Biochemist: Which surface of the target does this minibinder cover?

Structural biologist: It lies across the strands and neighbouring loops of bacterial uL23, a protein of the large ribosomal subunit. There, binder helices 3 and 4 meet valines and tyrosines mixed with positively charged lysines and arginines. Every structure and effect we discuss is a computed prediction, not a measurement.

Biochemist: The target sequence is: MKQVIKAPLITEKNTYHNAAGVYVFEVDLKSSKTEVKAAVEKNFKVKVDSVRTSVCRGHSKQTKFGLTKVAYWKKAYVKLAEGEKIALFEGV

The starting binder, 92 residues long, is: SNPYNMTLSEVVLFEKSEIEKLIDRGLIILPETQKTLDSIDGTDSDKDIDDLWDTMQSLLDTAYDNGQDEFLDEIDDLKDQLFFYVAEAEAQ

The two are predicted to dock like this:
């Protein structure tokens, strides 16, 4: 089975927006918005209002031959329905 | 108006103006992306938000392909802003 949600992206900026019900995850590059919504709802037992994804470049610019080929990765922005929370972003 | 009280239309136009500032600083924009950006006028918020998101992704890809690394973080920040400001505006 494809693992859609890889990790939460916990940054100071993203944590600030958790009060508005917005959570950011790294997701599988080939996942769709629909797959991300379903995975978040299932894994965290919440209702998701909307999802957007962003394809980002990777960090490394080096290859084994000196020139780097930066790997793409995918970020998902998830807005929960009103009143929903994901506790994994608390207690930090 | 300020970012905390913007309507969806105001968010759209604000983000459009922020993109235009990057282009003025030398961010490369392809003709089809410019056409999409020019069509954004704040009158159909759902369509305009989708067009902004697609524009920002295209700008990110173009900047990467042309070695404009100084813009990559700025474009990603605008995508963060767009999603978060839309989420705030929808929450009323």
């Amino acid at each position: 089975m494809k693992q859609v949600i890889k990790a939460p992206l916990i940054t100071e900026k993203n944590t600030y927006h958790n009060a508005a019900g917005v959570y950011v995850f790294e997701v599988d590059l080939k996942s769709s918005k629909t797959e991300v919504k379903a995975a978040v709802e299932k894994n965290f037992k919440v209702k998701v209002d909307s999802v957007r994804t962003s394809v980002c470049r990777g960090h490394s610019k080096q290859t084994k031959f000196g020139l780097t080929k930066v790997a793409y990765w995918k970020k998902a922005y998830v807005k929960l329905a009103e009143g929903e929370k994901i506790a994994l972003f608390e207690g930090v | 108006s300020n970012p905390y009280n913007m309507t969806l239309s105001e968010v759209v136009l604000f983000e459009k103006s922020e993109i235009e500032k990057l282009i003025d600083r030398g961010l490369i924009i392809l003709p089809e992306t410019q056409k999409t950006l020019d069509s954004i006028d704040g009158t159909d918020s759902d369509k305009d938000i989708d067009d902004l998101w697609d524009t920002m992704q295209s700008l990110l890809d173009t900047a990467y392909d042309n070695g404009q690394d100084e813009f990559l973080d700025e474009i990603d920040d605008l995508k963060d802003q767009l999603f978060f400001y839309v989420a705030e505006a929808e929450a009323q």

We compare each variant with its parent, the best design so far. What does Y64F do to binding?

Structural biologist: It is predicted to weaken binding greatly. Binder Tyr64, on helix 3, rests against target Arg57 and Tyr72. Phenylalanine keeps the ring but drops the hydroxyl, and the binder can no longer be placed reliably, which suggests that the polar group matters. Tyrosine stays.

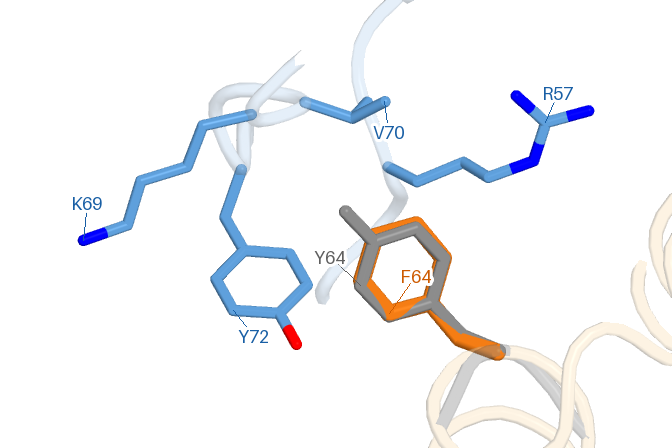
Y64F is overlaid on the parent's pose near target Arg57 and Tyr72, with the old side chain gray, the new one orange and target residues blue. Here and below, any dashes link polar atoms that lie close in one sampled model; the discussion ignores those that don't recur across predictions.

Biochemist: Is F84I an improvement or a regression over the parent?

Structural biologist: A predicted improvement. Binder Phe84, on helix 4, touches target His17; isoleucine keeps that contact and also reaches target Val22. Its branched side chain may fit better against the valine. This variant becomes the parent.

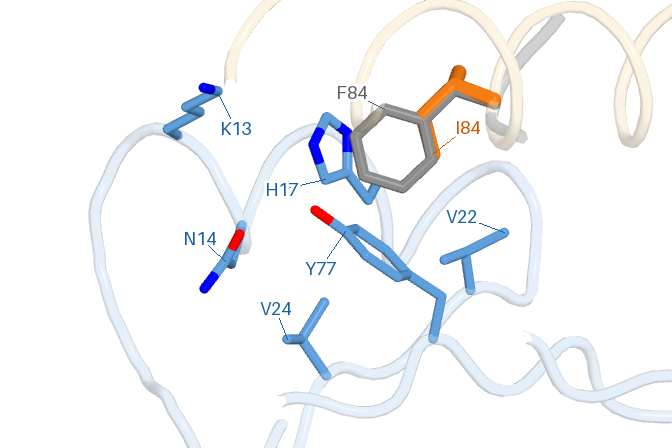
F84I is shown with target His17, Val22 and Val24.

Biochemist: Does W53E/D76T represent an improvement in binding?

Structural biologist: No, a large predicted regression. In the parent, Trp53 on helix 3 lies against target Arg52, Thr53 and Tyr77 and hydrogen-bonds to the Thr53 backbone. Binder Asp76, on helix 4, forms a salt bridge with target Lys75. The variant gives up both the large ring and that acid and has no dependable pose, so I cannot apportion the blame.

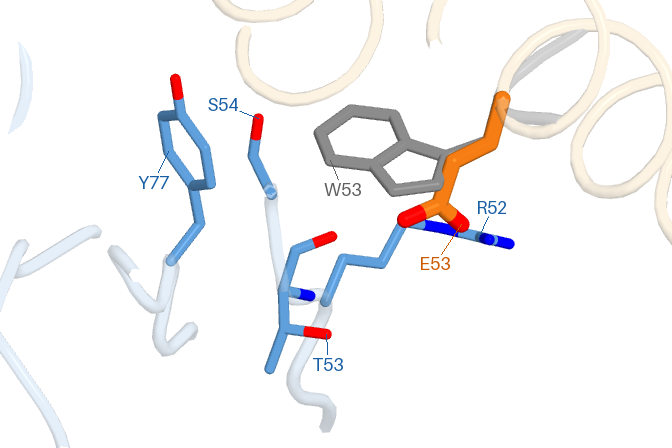
W53E is overlaid on the parent's pose beside target Arg52, Thr53 and Tyr77.

Biochemist: Can you tell me whether D76R improves or worsens binding?

Structural biologist: It worsens it sharply in the prediction, leaving the binder's placement uncertain. Arginine puts a positive charge where binder Asp76 pairs with target Lys75, plausibly turning attraction into repulsion. The parent keeps its aspartate.

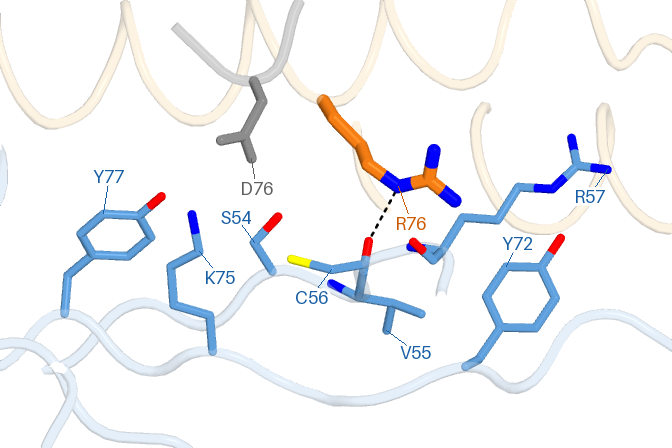
D76R is shown with target Arg57, Lys75 and Tyr77.

Biochemist: Would E32K be a step backward?

Structural biologist: No, the prediction is more like standing still. Binder position 32, on helix 2, makes no lasting contact with the target as either glutamate or lysine, which probably explains why this charge reversal is tolerated. It is not carried forward.

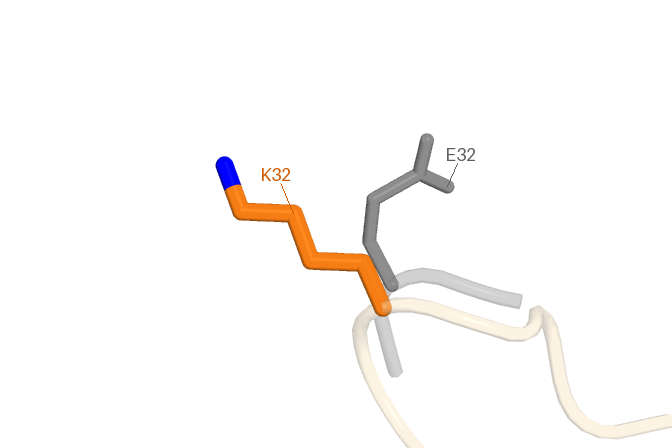
E32K is shown with no target residue close enough to draw.

Biochemist: What does Q57M do to binding?

Structural biologist: It weakens predicted binding greatly. Binder Gln57, on helix 3, touches target Val55 and hydrogen-bonds to its backbone. Methionine has a similar reach but no amide to pair with a strand's backbone, a likely reason that no clear pose emerges. Glutamine stays.

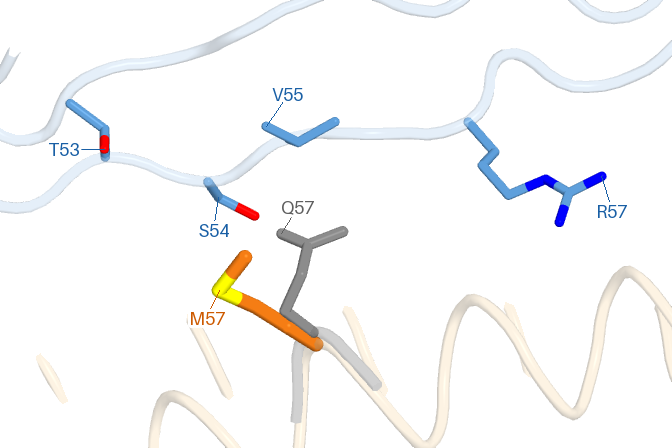
Q57M is shown with target Thr53, Ser54 and Val55.

Biochemist: In terms of binding, is Y64W an improvement or a regression?

Structural biologist: Neither; it is predicted to perform on par, and the parent is unchanged. In this parent, Tyr64 contacts target Arg57 and Lys69, while tryptophan retains only Arg57. Tyrosine and tryptophan both offer a ring bearing a hydrogen-bond donor, which phenylalanine lacks. That could explain the pattern, though these contacts do not establish it.

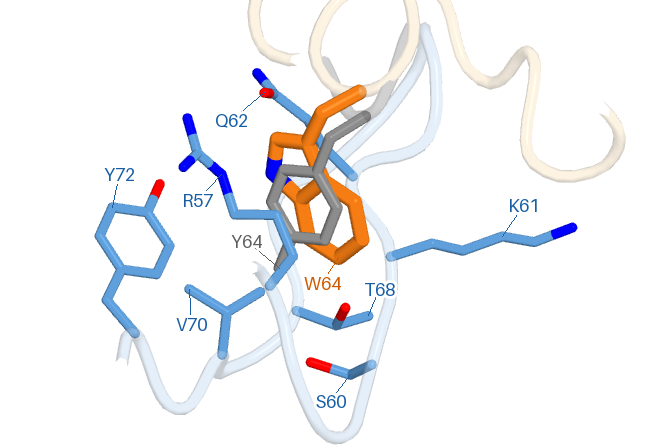
Y64W is shown with target Arg57, Val70 and Tyr72.

Biochemist: Does L60V/E90R improve binding to the target?

Structural biologist: No, it is a large computed regression, with no trustworthy pose. Binder Leu60, on helix 3, only grazes target Val55, and binder Glu90, on helix 4, only grazes target Lys79. Such light contacts explain little. Valine may suit the helix poorly, or arginine may repel the lysine, but the effects cannot be separated. Neither mutation is kept.

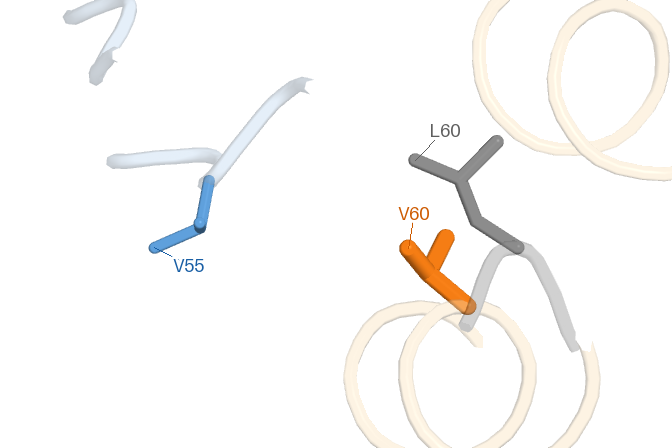
L60V is shown with target Val55.

Biochemist: Does F83W/A87E improve or worsen binding?

Structural biologist: It is expected to worsen it severely. On binder helix 4, Phe83 nestles among target Val22, Arg52, Tyr77, Val78 and Lys79, and Ala87 sits against that same lysine. Both replacements are larger, so crowding is plausible, but the variant's placement is unresolved and either could be responsible. The parent stands.

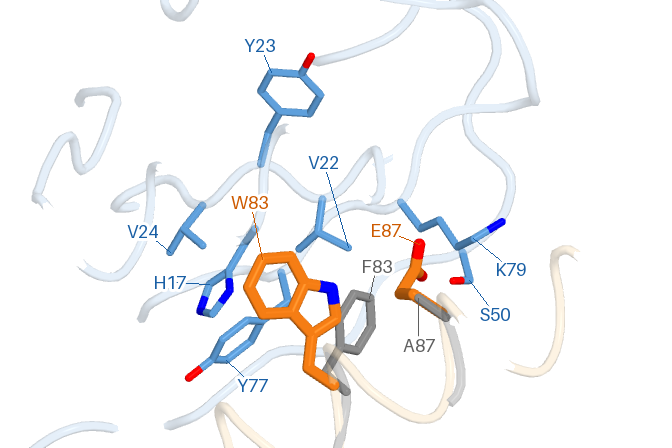
F83W/A87E is overlaid on the parent's pose near target Val22, Tyr77 and Lys79.

Biochemist: Would D65M be a step backward for this binder?

Structural biologist: Yes, modelled binding becomes far worse, with no convincing pose. Binder Asp65, on helix 3, has no persistent target contact in the parent, so the contacts do not explain this. Its negative charge may help at a distance against this basic surface. Aspartate stays.

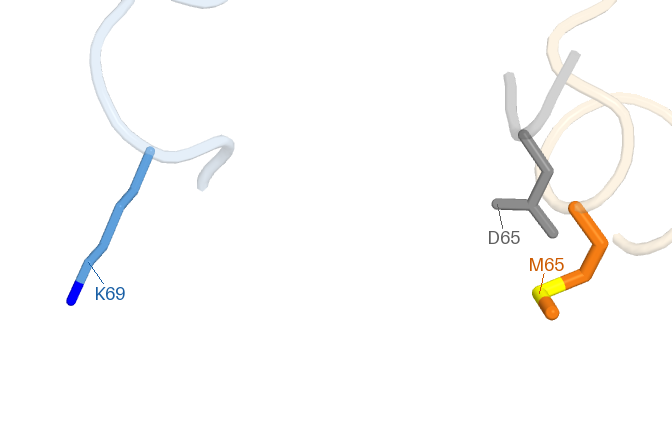
D65M is shown with target Lys69.

Biochemist: What does I49V do to binding?

Structural biologist: Nothing notable; predicted binding holds steady. Either residue at this helix 3 position merely brushes target Arg52, so trimming a carbon seems to cost little. The parent keeps isoleucine.

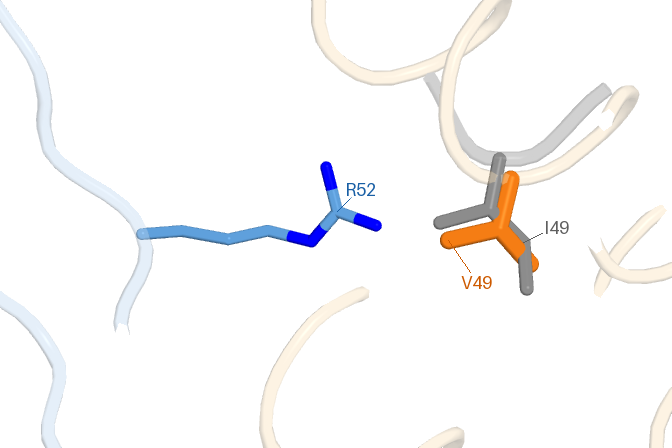
I49V is shown with target Arg52.

Biochemist: Is K79W/F83M an improvement or a regression?

Structural biologist: A large predicted regression, so neither mutation is kept. The binder's own Lys79, on helix 4, touches and hydrogen-bonds to target Ser54. The variant puts a bulky ring there while removing the Phe83 ring from the patch around target Val22 and Tyr77. Either change might spoil the fit, and there is no reliable pose to inspect.

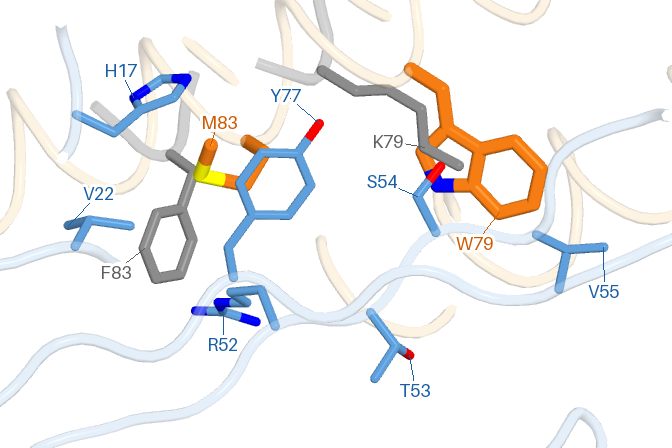
K79W/F83M is shown with target Val22, Arg52, Ser54 and Tyr77.

Biochemist: Does A87I represent an improvement?

Structural biologist: No, the prediction is a steep regression. Binder Ala87 lies against target Lys79, and with isoleucine the binder finds no well-defined position. I infer that space is tight here, which also fits the earlier variant containing A87E. Alanine stays.

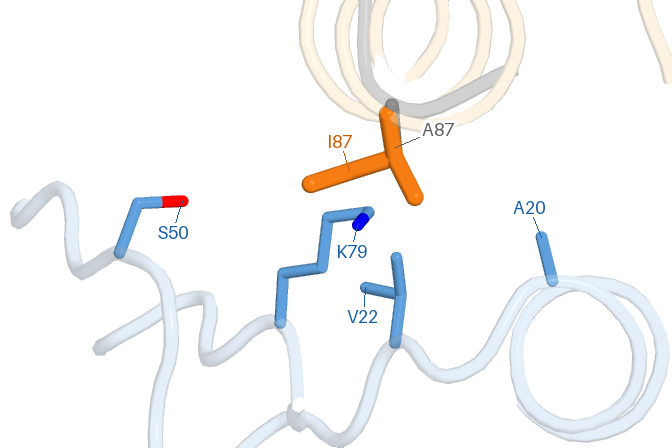
A87I is overlaid on the parent's pose near target Ala20, Val22 and Lys79.

Biochemist: Can you tell me whether K79M improves or worsens binding?

Structural biologist: It improves predicted binding greatly. Binder Met79 still touches target Ser54, though the hydrogen bond is gone. Elsewhere, binder Gln57 gains a hydrogen bond to that serine, and target Arg57 gains a backbone hydrogen bond with binder Tyr64 and a salt bridge with binder Asp65. Binder Asp80 loses its salt bridge to target Lys75. Removing a positive charge while keeping a slim, flexible chain may let the helices settle better on this basic surface. This is the new parent.

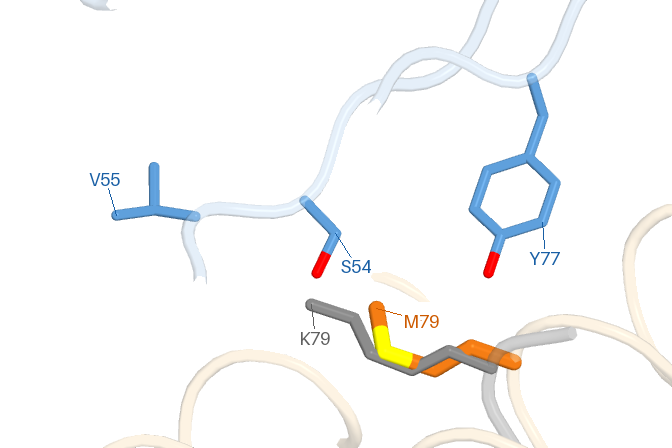
K79M is shown with target Ser54, Val55 and Tyr77.

Biochemist: Would D80L/E88I be a step backward?

Structural biologist: No, a predicted step forward. Both sit on helix 4. Binder Asp80 contacts target Lys13, His17 and Tyr77, with a salt bridge to the lysine and a hydrogen bond to the tyrosine; leucine simply rests against Tyr77. Binder Ile88 packs against target Ala20, which glutamate hardly reaches. Binder Gln57 also loses its packing with target Val55, and binder Asp76 a salt bridge with target Lys13. Nonpolar contact may outweigh these losses, but neither mutation can be credited alone. Both are carried forward.

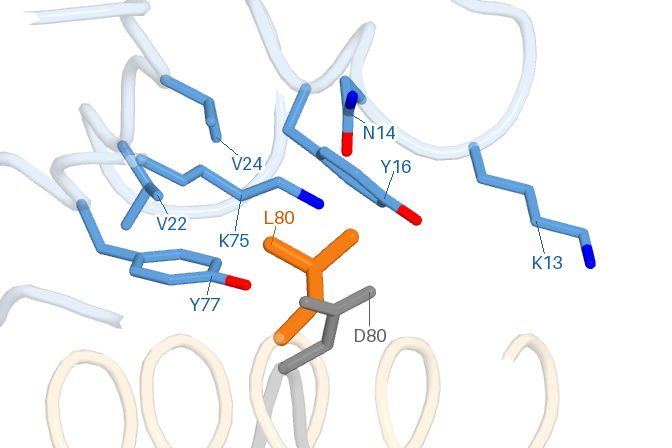
D80L is shown with target Lys13, Val22, Val24 and Tyr77.

Biochemist: What does W53E do on its own?

Structural biologist: It weakens predicted binding greatly. Binder Glu53 forms salt bridges with target Lys33 and Arg52 and still lies against the arginine, while binder Gln57 regains its packing with target Val55. However, the tryptophan's contacts with target Thr53 and Tyr77 disappear, including the backbone hydrogen bond. Complementary charge apparently cannot replace that ring, so tryptophan stays.

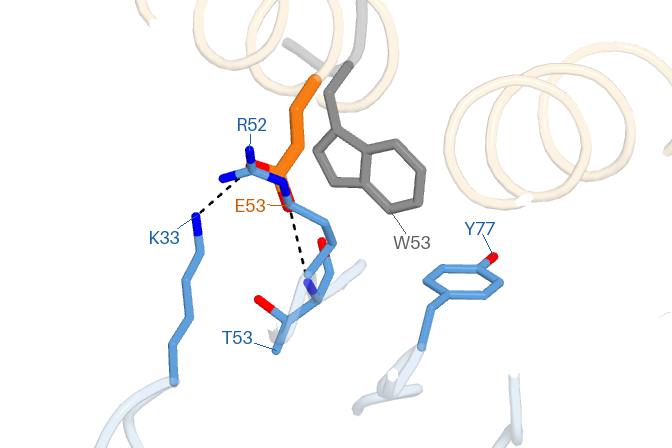
W53E is shown with target Lys33, Arg52, Thr53 and Tyr77.

Biochemist: Which design comes out best overall?

Structural biologist: The one carrying K79M/D80L/F84I/E88I, predicted to bind far better than the start, with a confidently modelled interface. Its sequence is: SNPYNMTLSEVVLFEKSEIEKLIDRGLIILPETQKTLDSIDGTDSDKDIDDLWDTMQSLLDTAYDNGQDEFLDEIDDLMLQLFIYVAIAEAQ

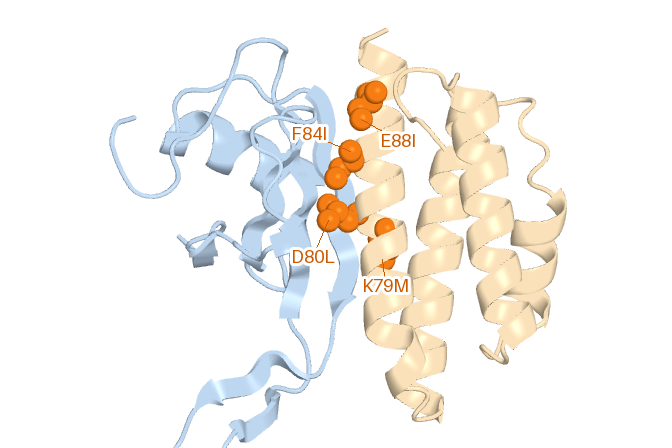
The final complex is shown with the target pale blue, the binder pale orange and the side chains that differ from the start as orange spheres.

Biochemist: So what does this target want from a binder?

Structural biologist: On helix 3, the predictions favor side chains that can hydrogen-bond to the target backbone: Trp53 at target Thr53, Gln57 at target Val55 and Tyr64 at target Arg57. Tryptophan is tolerated at binder position 64, but phenylalanine is not.

On helix 4, they favor a nonpolar face: Phe83 in the patch around target Val22 and Tyr77, Met79 against target Ser54, Ile84 against target Val22, a small Ala87, and Leu80 with Ile88 as a pair. Around these, binder Asp50, Asp65, Asp76 and Asp77 meet target Arg52, Arg57, Lys75 and Lys13, respectively.

In the binder, the predictions argue against positive charge at 76 or 79, bulk at 87, methionine at 57 or 65, and trading Trp53 for an acid, even one that makes salt bridges.